Interviewer: The target is Chromosome 10 open reading frame 53, from Percomorphaceae.

Target sequence: MPANARVTLCYGPYKSNGVVGHRTFRLQGLQAALRARVHQCVLEETRDRNVVELVVSGEVVFSCDIKQLQFGGDGQLDPVCREAVAAVEKAY

Starting minibinder: SMKKKFIKTLKKMLKSMDSVDSAVEAIDYFKEIRAKVSPKSKINMKRAINQMKSLKDAFLNGKITKDEFKEGQERIMQIVIKIVKGN

Structure prediction before any mutation:
């Protein structure tokens, strides 16, 4: 992974407590896993409900449903987070 | 064996992972398991303990629903079962 690697984490809203909104708790592990490997991880809200996309150099390199992500942690026990990091590394 | 005892107990606990009490019980048991596994597995057991604590705090702070809390506890338990099987 290059020392100056940069990824944009694009995430849509999802329903919780009967309310659809932008929330980051399900992203906590993914953010931690990415930030351990890249120089910069920037969050960007999108309108695509339930969709998480990782963008490197203007290209989407990984996509998942936010409900596939585990809750909390550093992402190291979540196979979706590990797959996401691998996709970002391959983009470089 | 110790591994089989841990797995049997974890599978039993998995059937009722839906409360703050079950999360606290799981954390205490994960600490017992962590004390008796290999160094690599100890690292992953610590991660599982921290993840369960974070999940419990999120539920208590109203950041996730009870159904999400139950799902999260069950996922952590499945991970811990895999850690023990691979020890």
């Amino acid at each position: 992974m290059p020392a100056n690697a940069r990824v944009t984490l694009c995430y849509g809203p999802y329903k919780s407590n009967g309310v659809v909104g932008h929330r980051t708790f399900r992203l906590q592990g993914l953010q931690a896993a990415l930030r351990a490997r890249v120089h910069q991880c920037v969050l960007e809200e999108t309108r695509d409900r339930n969709v998480v996309e990782l963008v490197v150099s203007g290209e989407v390199v990984f996509s998942c449903d936010i409900k596939q992500l585990q809750f909390g942690g550093d992402g190291q026990l979540d196979p979706v987070c590990r797959e996401a990091v691998a996709a970002v590394e391959k983009a470089y | 064996s110790m591994k089989k005892k841990f797995i049997k107990t974890l599978k039993k606990m998995l059937k009722s992972m839906d409360s703050v009490d079950s999360a606290v019980e799981a954390i205490d048991y994960f600490k017992e398991i962590r004390a008796k596994v290999s160094p690599k597995s100890k690292i992953n057991m610590k991660r599982a303990i921290n993840q369960m604590k974070s999940l419990k705090d999120a539920f208590l702070n109203g950041k996730i629903t009870k159904d999400e809390f139950k799902e999260g506890q069950e996922r952590i338990m499945q991970i811990v079962i895999k850690i023990v099987k691979g020890n």

All structures and binding outcomes here are computed, not measured.

Is the binder with L55->W and E71->N tighter or looser than the start?

Designer: Much looser, the prediction says. Originally both binder residues rest against target F71, and binder E71 forms a salt bridge with target R26. The mutant has no reliable pose. Tryptophan may crowd the aromatic ring, and asparagine lacks the bridge's charge, so either could be responsible.

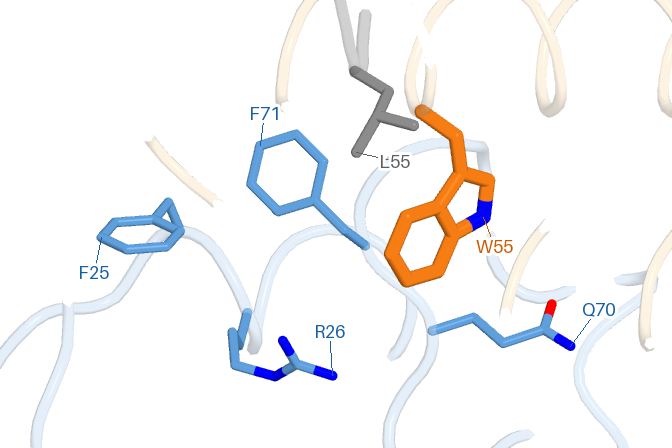
Binder L55->W near target F25, R26, Q70 and F71, with the old side chain gray, the new one orange and target residues blue. Here and below, any dashes link polar atoms that lie close in one sampled model; the text follows the consensus of the predictions, so the two can differ.

Interviewer: Which way does affinity move with N44->D and R47->K?

Designer: Downward, as modelled. Binder N44 touches target L77, while binder R47 pairs with target D74 and lies against Q76 and L77. The new contacts are uncertain. Lysine keeps the charge but lacks arginine's broad, flat tip, which may matter, though neither mutation is isolated.

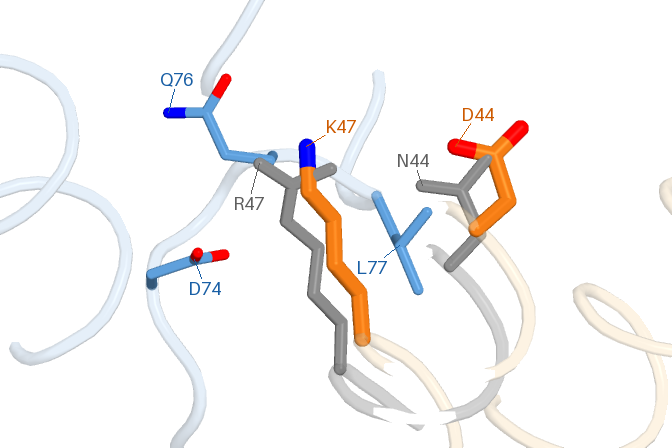
Binder R47->K and N44->D with target D74, Q76 and L77.

Interviewer: Do G62->P, E71->M and R75->E improve affinity?

Designer: No, predicted affinity drops sharply, and no clear pose emerges. Binder G62 has no stable contact, but binder R75 hydrogen-bonds to the backbone of target K67, Q68 and L69. Glutamate cannot donate those bonds, and methionine cannot keep the salt bridge to target R26.

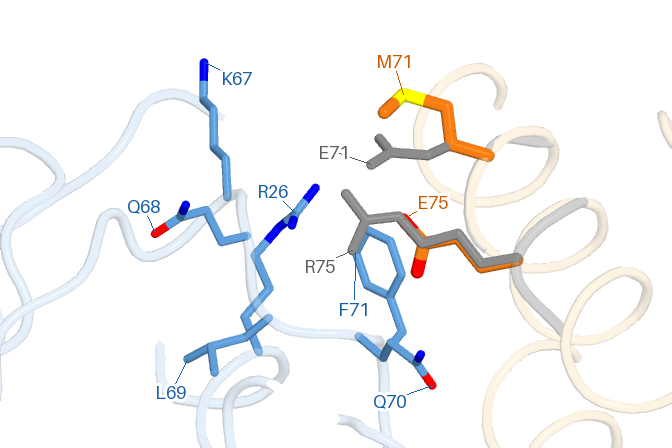
Binder R75->E and E71->M, overlaid on the earlier pose, with target R26 and K67 through F71.

Interviewer: What change is expected from R47->K with R75->A?

Designer: A large predicted decrease. The mutant cannot be placed with confidence. Alanine is unable to replace arginine's bonds to the target backbone, and lysine may fit less well beside target D74.

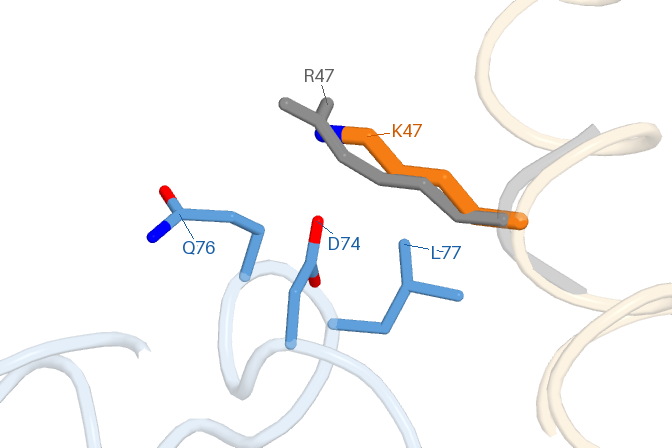
Binder R47->K with target D74, Q76 and L77.

Interviewer: Is binding tighter or looser with E68->R and I79->V?

Designer: Far looser in the model, with no dependable pose. Binder E68 hydrogen-bonds to target S16 and leans on target F71, while binder I79 meets target L77. Arginine may disrupt that bond and repel target R26, and valine offers less packing surface.

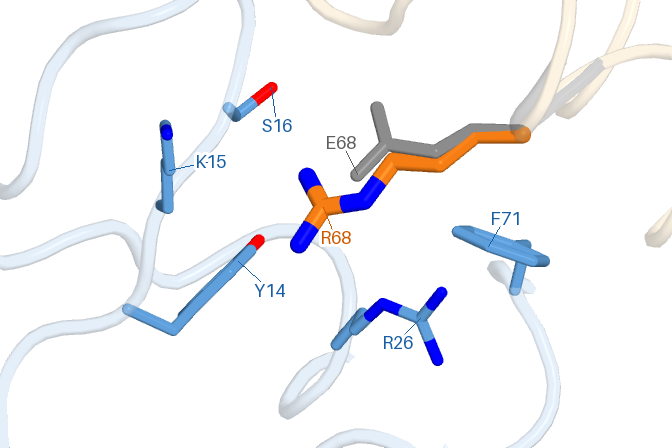
Binder E68->R, overlaid on the earlier pose, with target Y14, S16, R26 and F71.

Interviewer: Where does affinity go with Q51->E, L55->W and I64->Y?

Designer: Steeply downward, by prediction. Binder Q51 hydrogen-bonds to target Q70 and the F71 backbone. Binder L55 and I64 both touch target F71, with I64 also reaching target F25. The new arrangement is unresolved, but losing glutamine's hydrogen-bond donor or adding two bulky rings could spoil the fit.

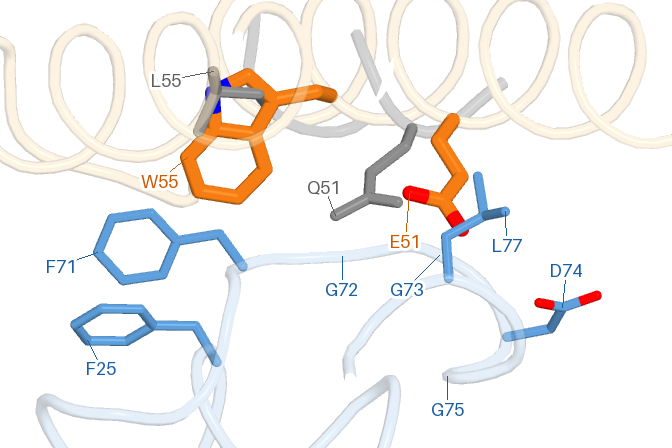
Binder Q51->E and L55->W with target F25, F71, G72 and G73.

Interviewer: Do N44->D and K63->I improve affinity?

Designer: Yes, computed affinity improves greatly, and both carry forward in the best design so far. Binder K63 has no lasting contact, whereas isoleucine settles against target F25, plausibly extending the hydrophobic interface. Binder D44 touches target L77 just as asparagine does. The contacts point to isoleucine, but the gain belongs to the pair.

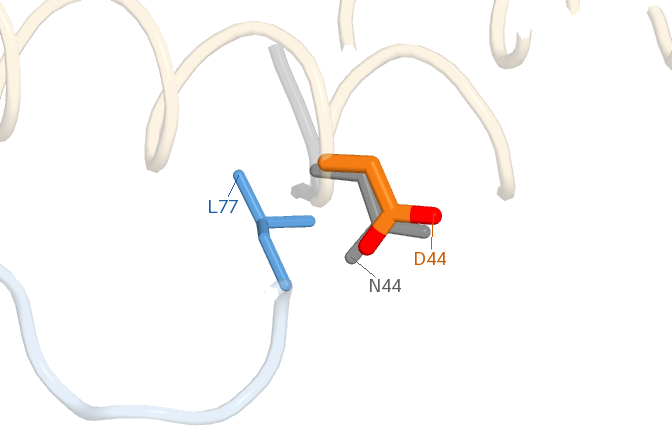
Binder N44->D beside target L77.

Interviewer: On that new background, what is expected from L55->F and R75->L?

Designer: A large decrease in modelled affinity. Binder F55 keeps target F71 and adds target F25, but binder L75 only grazes target Q70, and the backbone hydrogen bonds disappear. The extra aromatic contact apparently cannot make up for them.

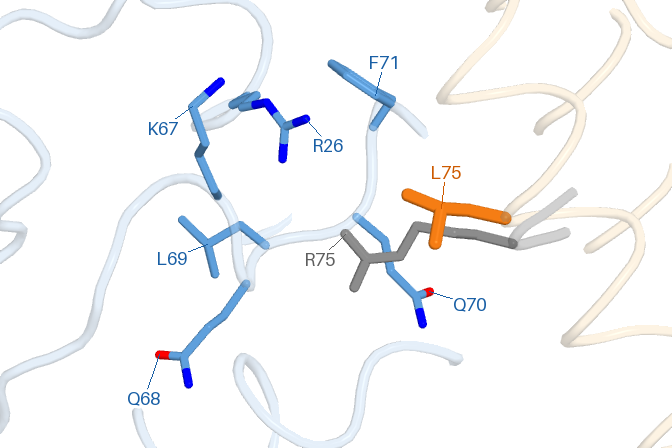
Binder R75->L with target R26 and K67 through F71.

Interviewer: Is the mutant with R47->L and E71->R tighter or looser?

Designer: It is predicted to be much looser, and its pose is uncertain. The original side chains form salt bridges with target D74 and R26. Leucine cannot make the first, and arginine would turn the second into a repulsion.

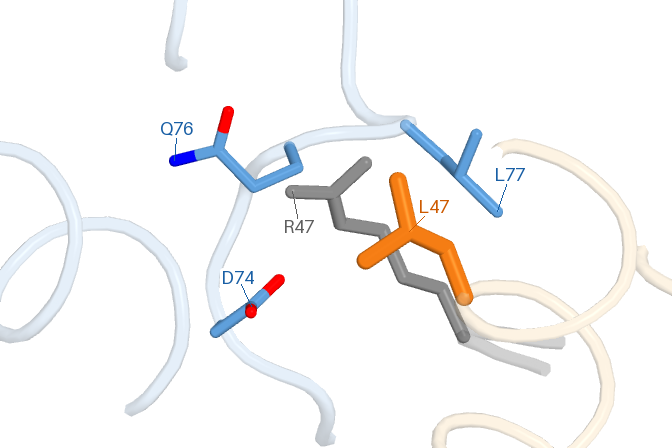
Binder R47->L with target D74, Q76 and L77.

Interviewer: Which direction does affinity take with A48->K and Q51->S?

Designer: Far downward, as computed, with no trustworthy pose. Binder A48 only brushes target L77, while binder Q51 bonds to target Q70 and F71 and lies along G72 and G73. Serine may be too short for that job, and lysine may be awkward in alanine's space.

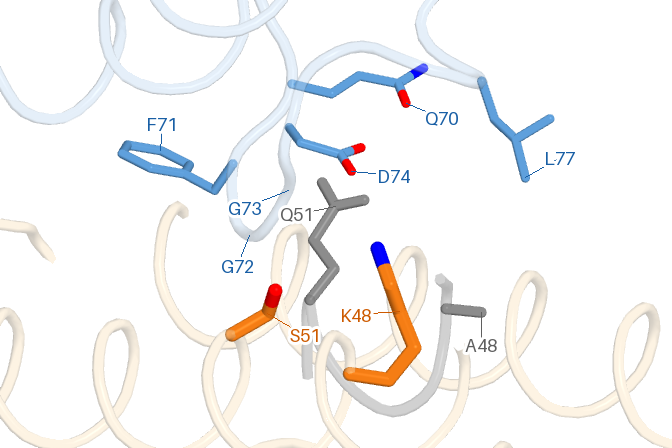
Binder Q51->S and A48->K with target Q70 through D74 and L77.

Interviewer: Do S54->Q, I79->T and N87->D improve affinity?

Designer: Yes, predicted affinity improves, and all three join the best design so far. Binder S54 scarcely reaches target F25 and Q28, whereas the longer glutamine hydrogen-bonds to target Q28 and the G73 backbone. Binder I79 touches target Q70 and L77 in this background, and threonine retains only L77. Binder position 87 has no steady contact either way. The new bonds are a plausible cause, though not an isolated one.

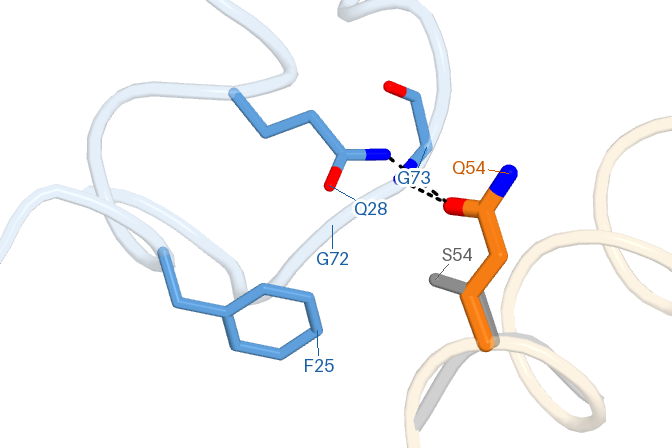
Binder S54->Q with target F25, Q28, G72 and G73.

Interviewer: What change is expected with D44->N and R47->H?

Designer: A large fall in predicted affinity. Binder position 44 still touches target L77. Binder H47 stays against target D74, Q76 and L77, but a hydrogen bond replaces the salt bridge to D74. Histidine is mostly neutral, so lost charge pairing may explain it, although the reversion at 44 could contribute.

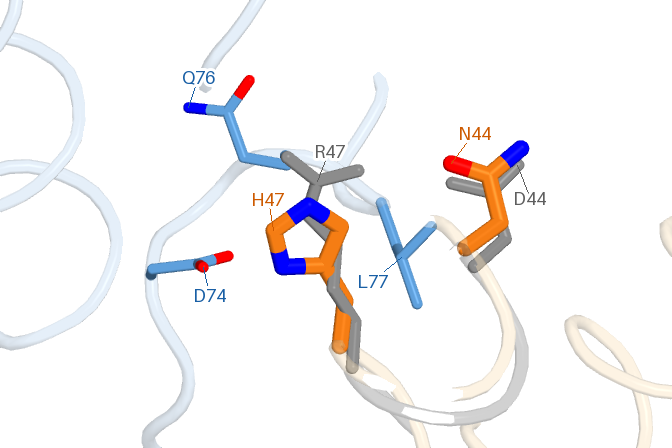
Binder R47->H and D44->N with target D74, Q76 and L77.

Interviewer: Do D21->K, Y29->F and I43->L make the binder tighter or looser?

Designer: Neither; modelled affinity roughly matches the best design so far. None of these positions steadily engages the target before or after, and the mutations are not kept.

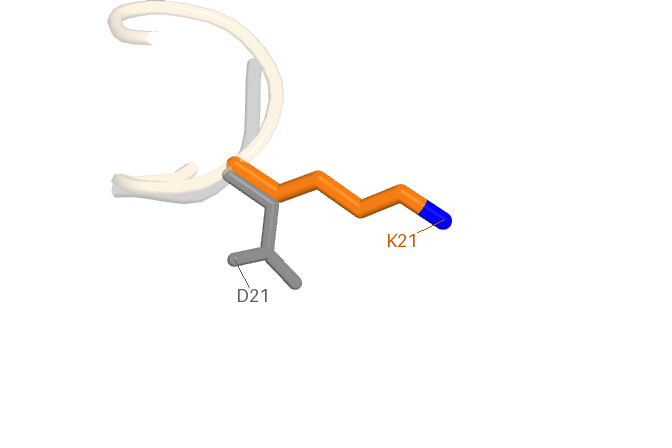
Binder D21->K, with no target residue close enough to draw.

Interviewer: Which way does affinity move with M2->F and I76->L?

Designer: It is predicted to stay put, so neither carries forward. Binder position 2 remains out of contact, and binder L76 gains only a glancing touch on target L77, apparently too little to matter.

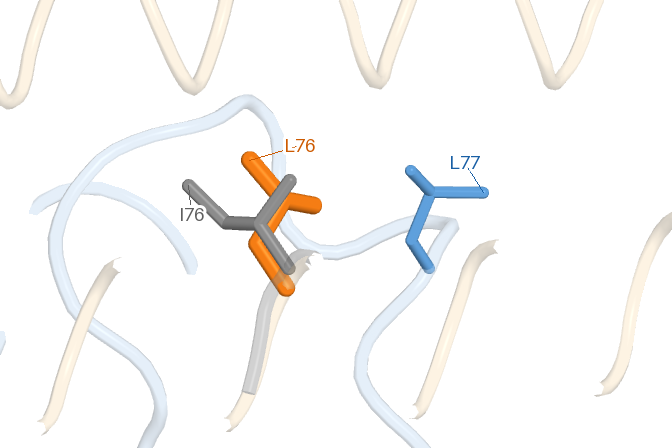
Binder I76->L beside target L77.

Interviewer: Do D21->K, L55->I and Q78->K improve affinity?

Designer: No, computed affinity is about steady, and none is kept. Binder I55 preserves leucine's contact with target F71 and adds target F25, suggesting that a similarly sized hydrophobic residue is tolerated. Binder positions 21 and 78 form no regular contacts in either version.

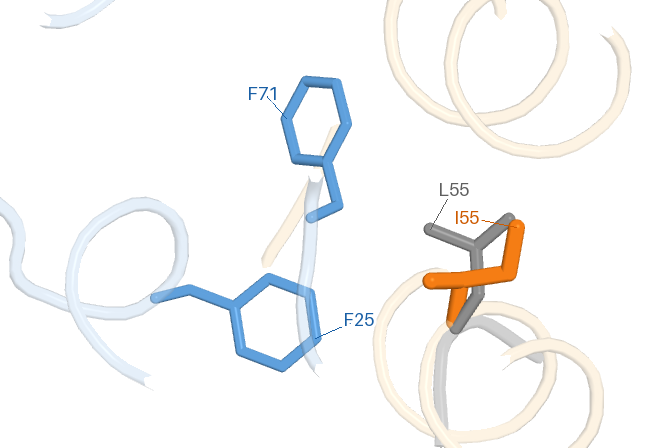
Binder L55->I with target F25 and F71.

Interviewer: What is expected from Q54->H, E68->V and R75->N?

Designer: A large loss of predicted affinity. Binder H54 keeps the bond to target G73 but loses Q28. Binder V68 gives up hydrogen bonds to target Y14 and S16 and contact with F71, merely skimming target R26. Binder N75 loses the backbone bonds and hardly reaches target Q70. Binder A58 and E71 also stop touching target F25 and F71, respectively, suggesting a wider disruption.

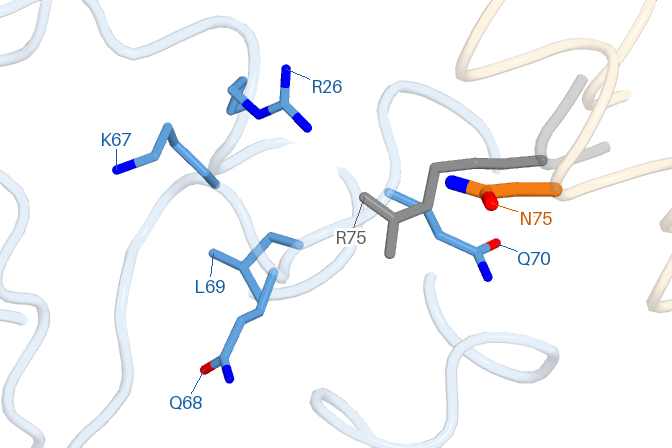
Binder R75->N with target R26 and K67 through Q70.

Interviewer: Is binding tighter or looser with M2->N, K5->R and K56->R?

Designer: Neither; the prediction is about the same, and they are not retained. Old and new side chains alike lack a consistent target contact.

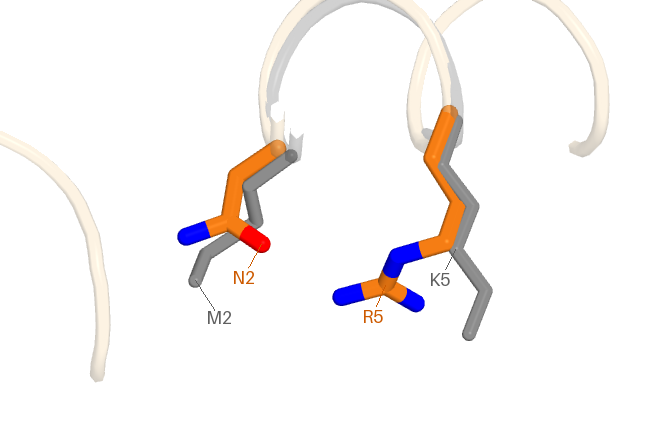
Binder M2->N and K5->R, with no target residue near enough to show.

Interviewer: Which design is best overall?

Designer: The one carrying N44->D, S54->Q, K63->I, I79->T and N87->D. Its interface is confidently modelled, and it is predicted to bind far better than the start.

Final sequence: SMKKKFIKTLKKMLKSMDSVDSAVEAIDYFKEIRAKVSPKSKIDMKRAINQMKQLKDAFLNGIITKDEFKEGQERIMQTVIKIVKGD

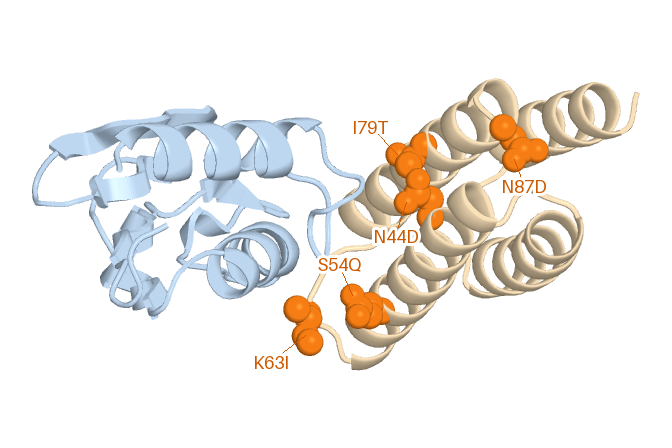
The final complex, with the target pale blue, the binder pale orange and side chains that differ from the start as orange spheres.

Interviewer: What does this target want from a binder?

Designer: The predictions favor hydrophobic cover for target F25 and F71: leucine or isoleucine at binder position 55, alanine at 58, and isoleucines at 63 and 64.

Around that patch, they favor long polar side chains. Binder R47 pairs with target D74, and binder E71 with target R26. Binder E68 bonds to target Y14 and S16. Binder Q51, Q54 and R75 reach the target backbone between K67 and G73, with Q54 also bonding to target Q28. Binder D44 and T79 rest against target L77.

Every mutant replacing binder R47 or R75 fares worse in prediction, even though R75 sits near the like charge of target R26. The predictions also discourage losing the acids at binder 68 and 71, replacing Q51 or putting aromatics at 55, while mutants confined to positions away from the interface change little. Because the mutations come in groups, each single-position preference remains an inference.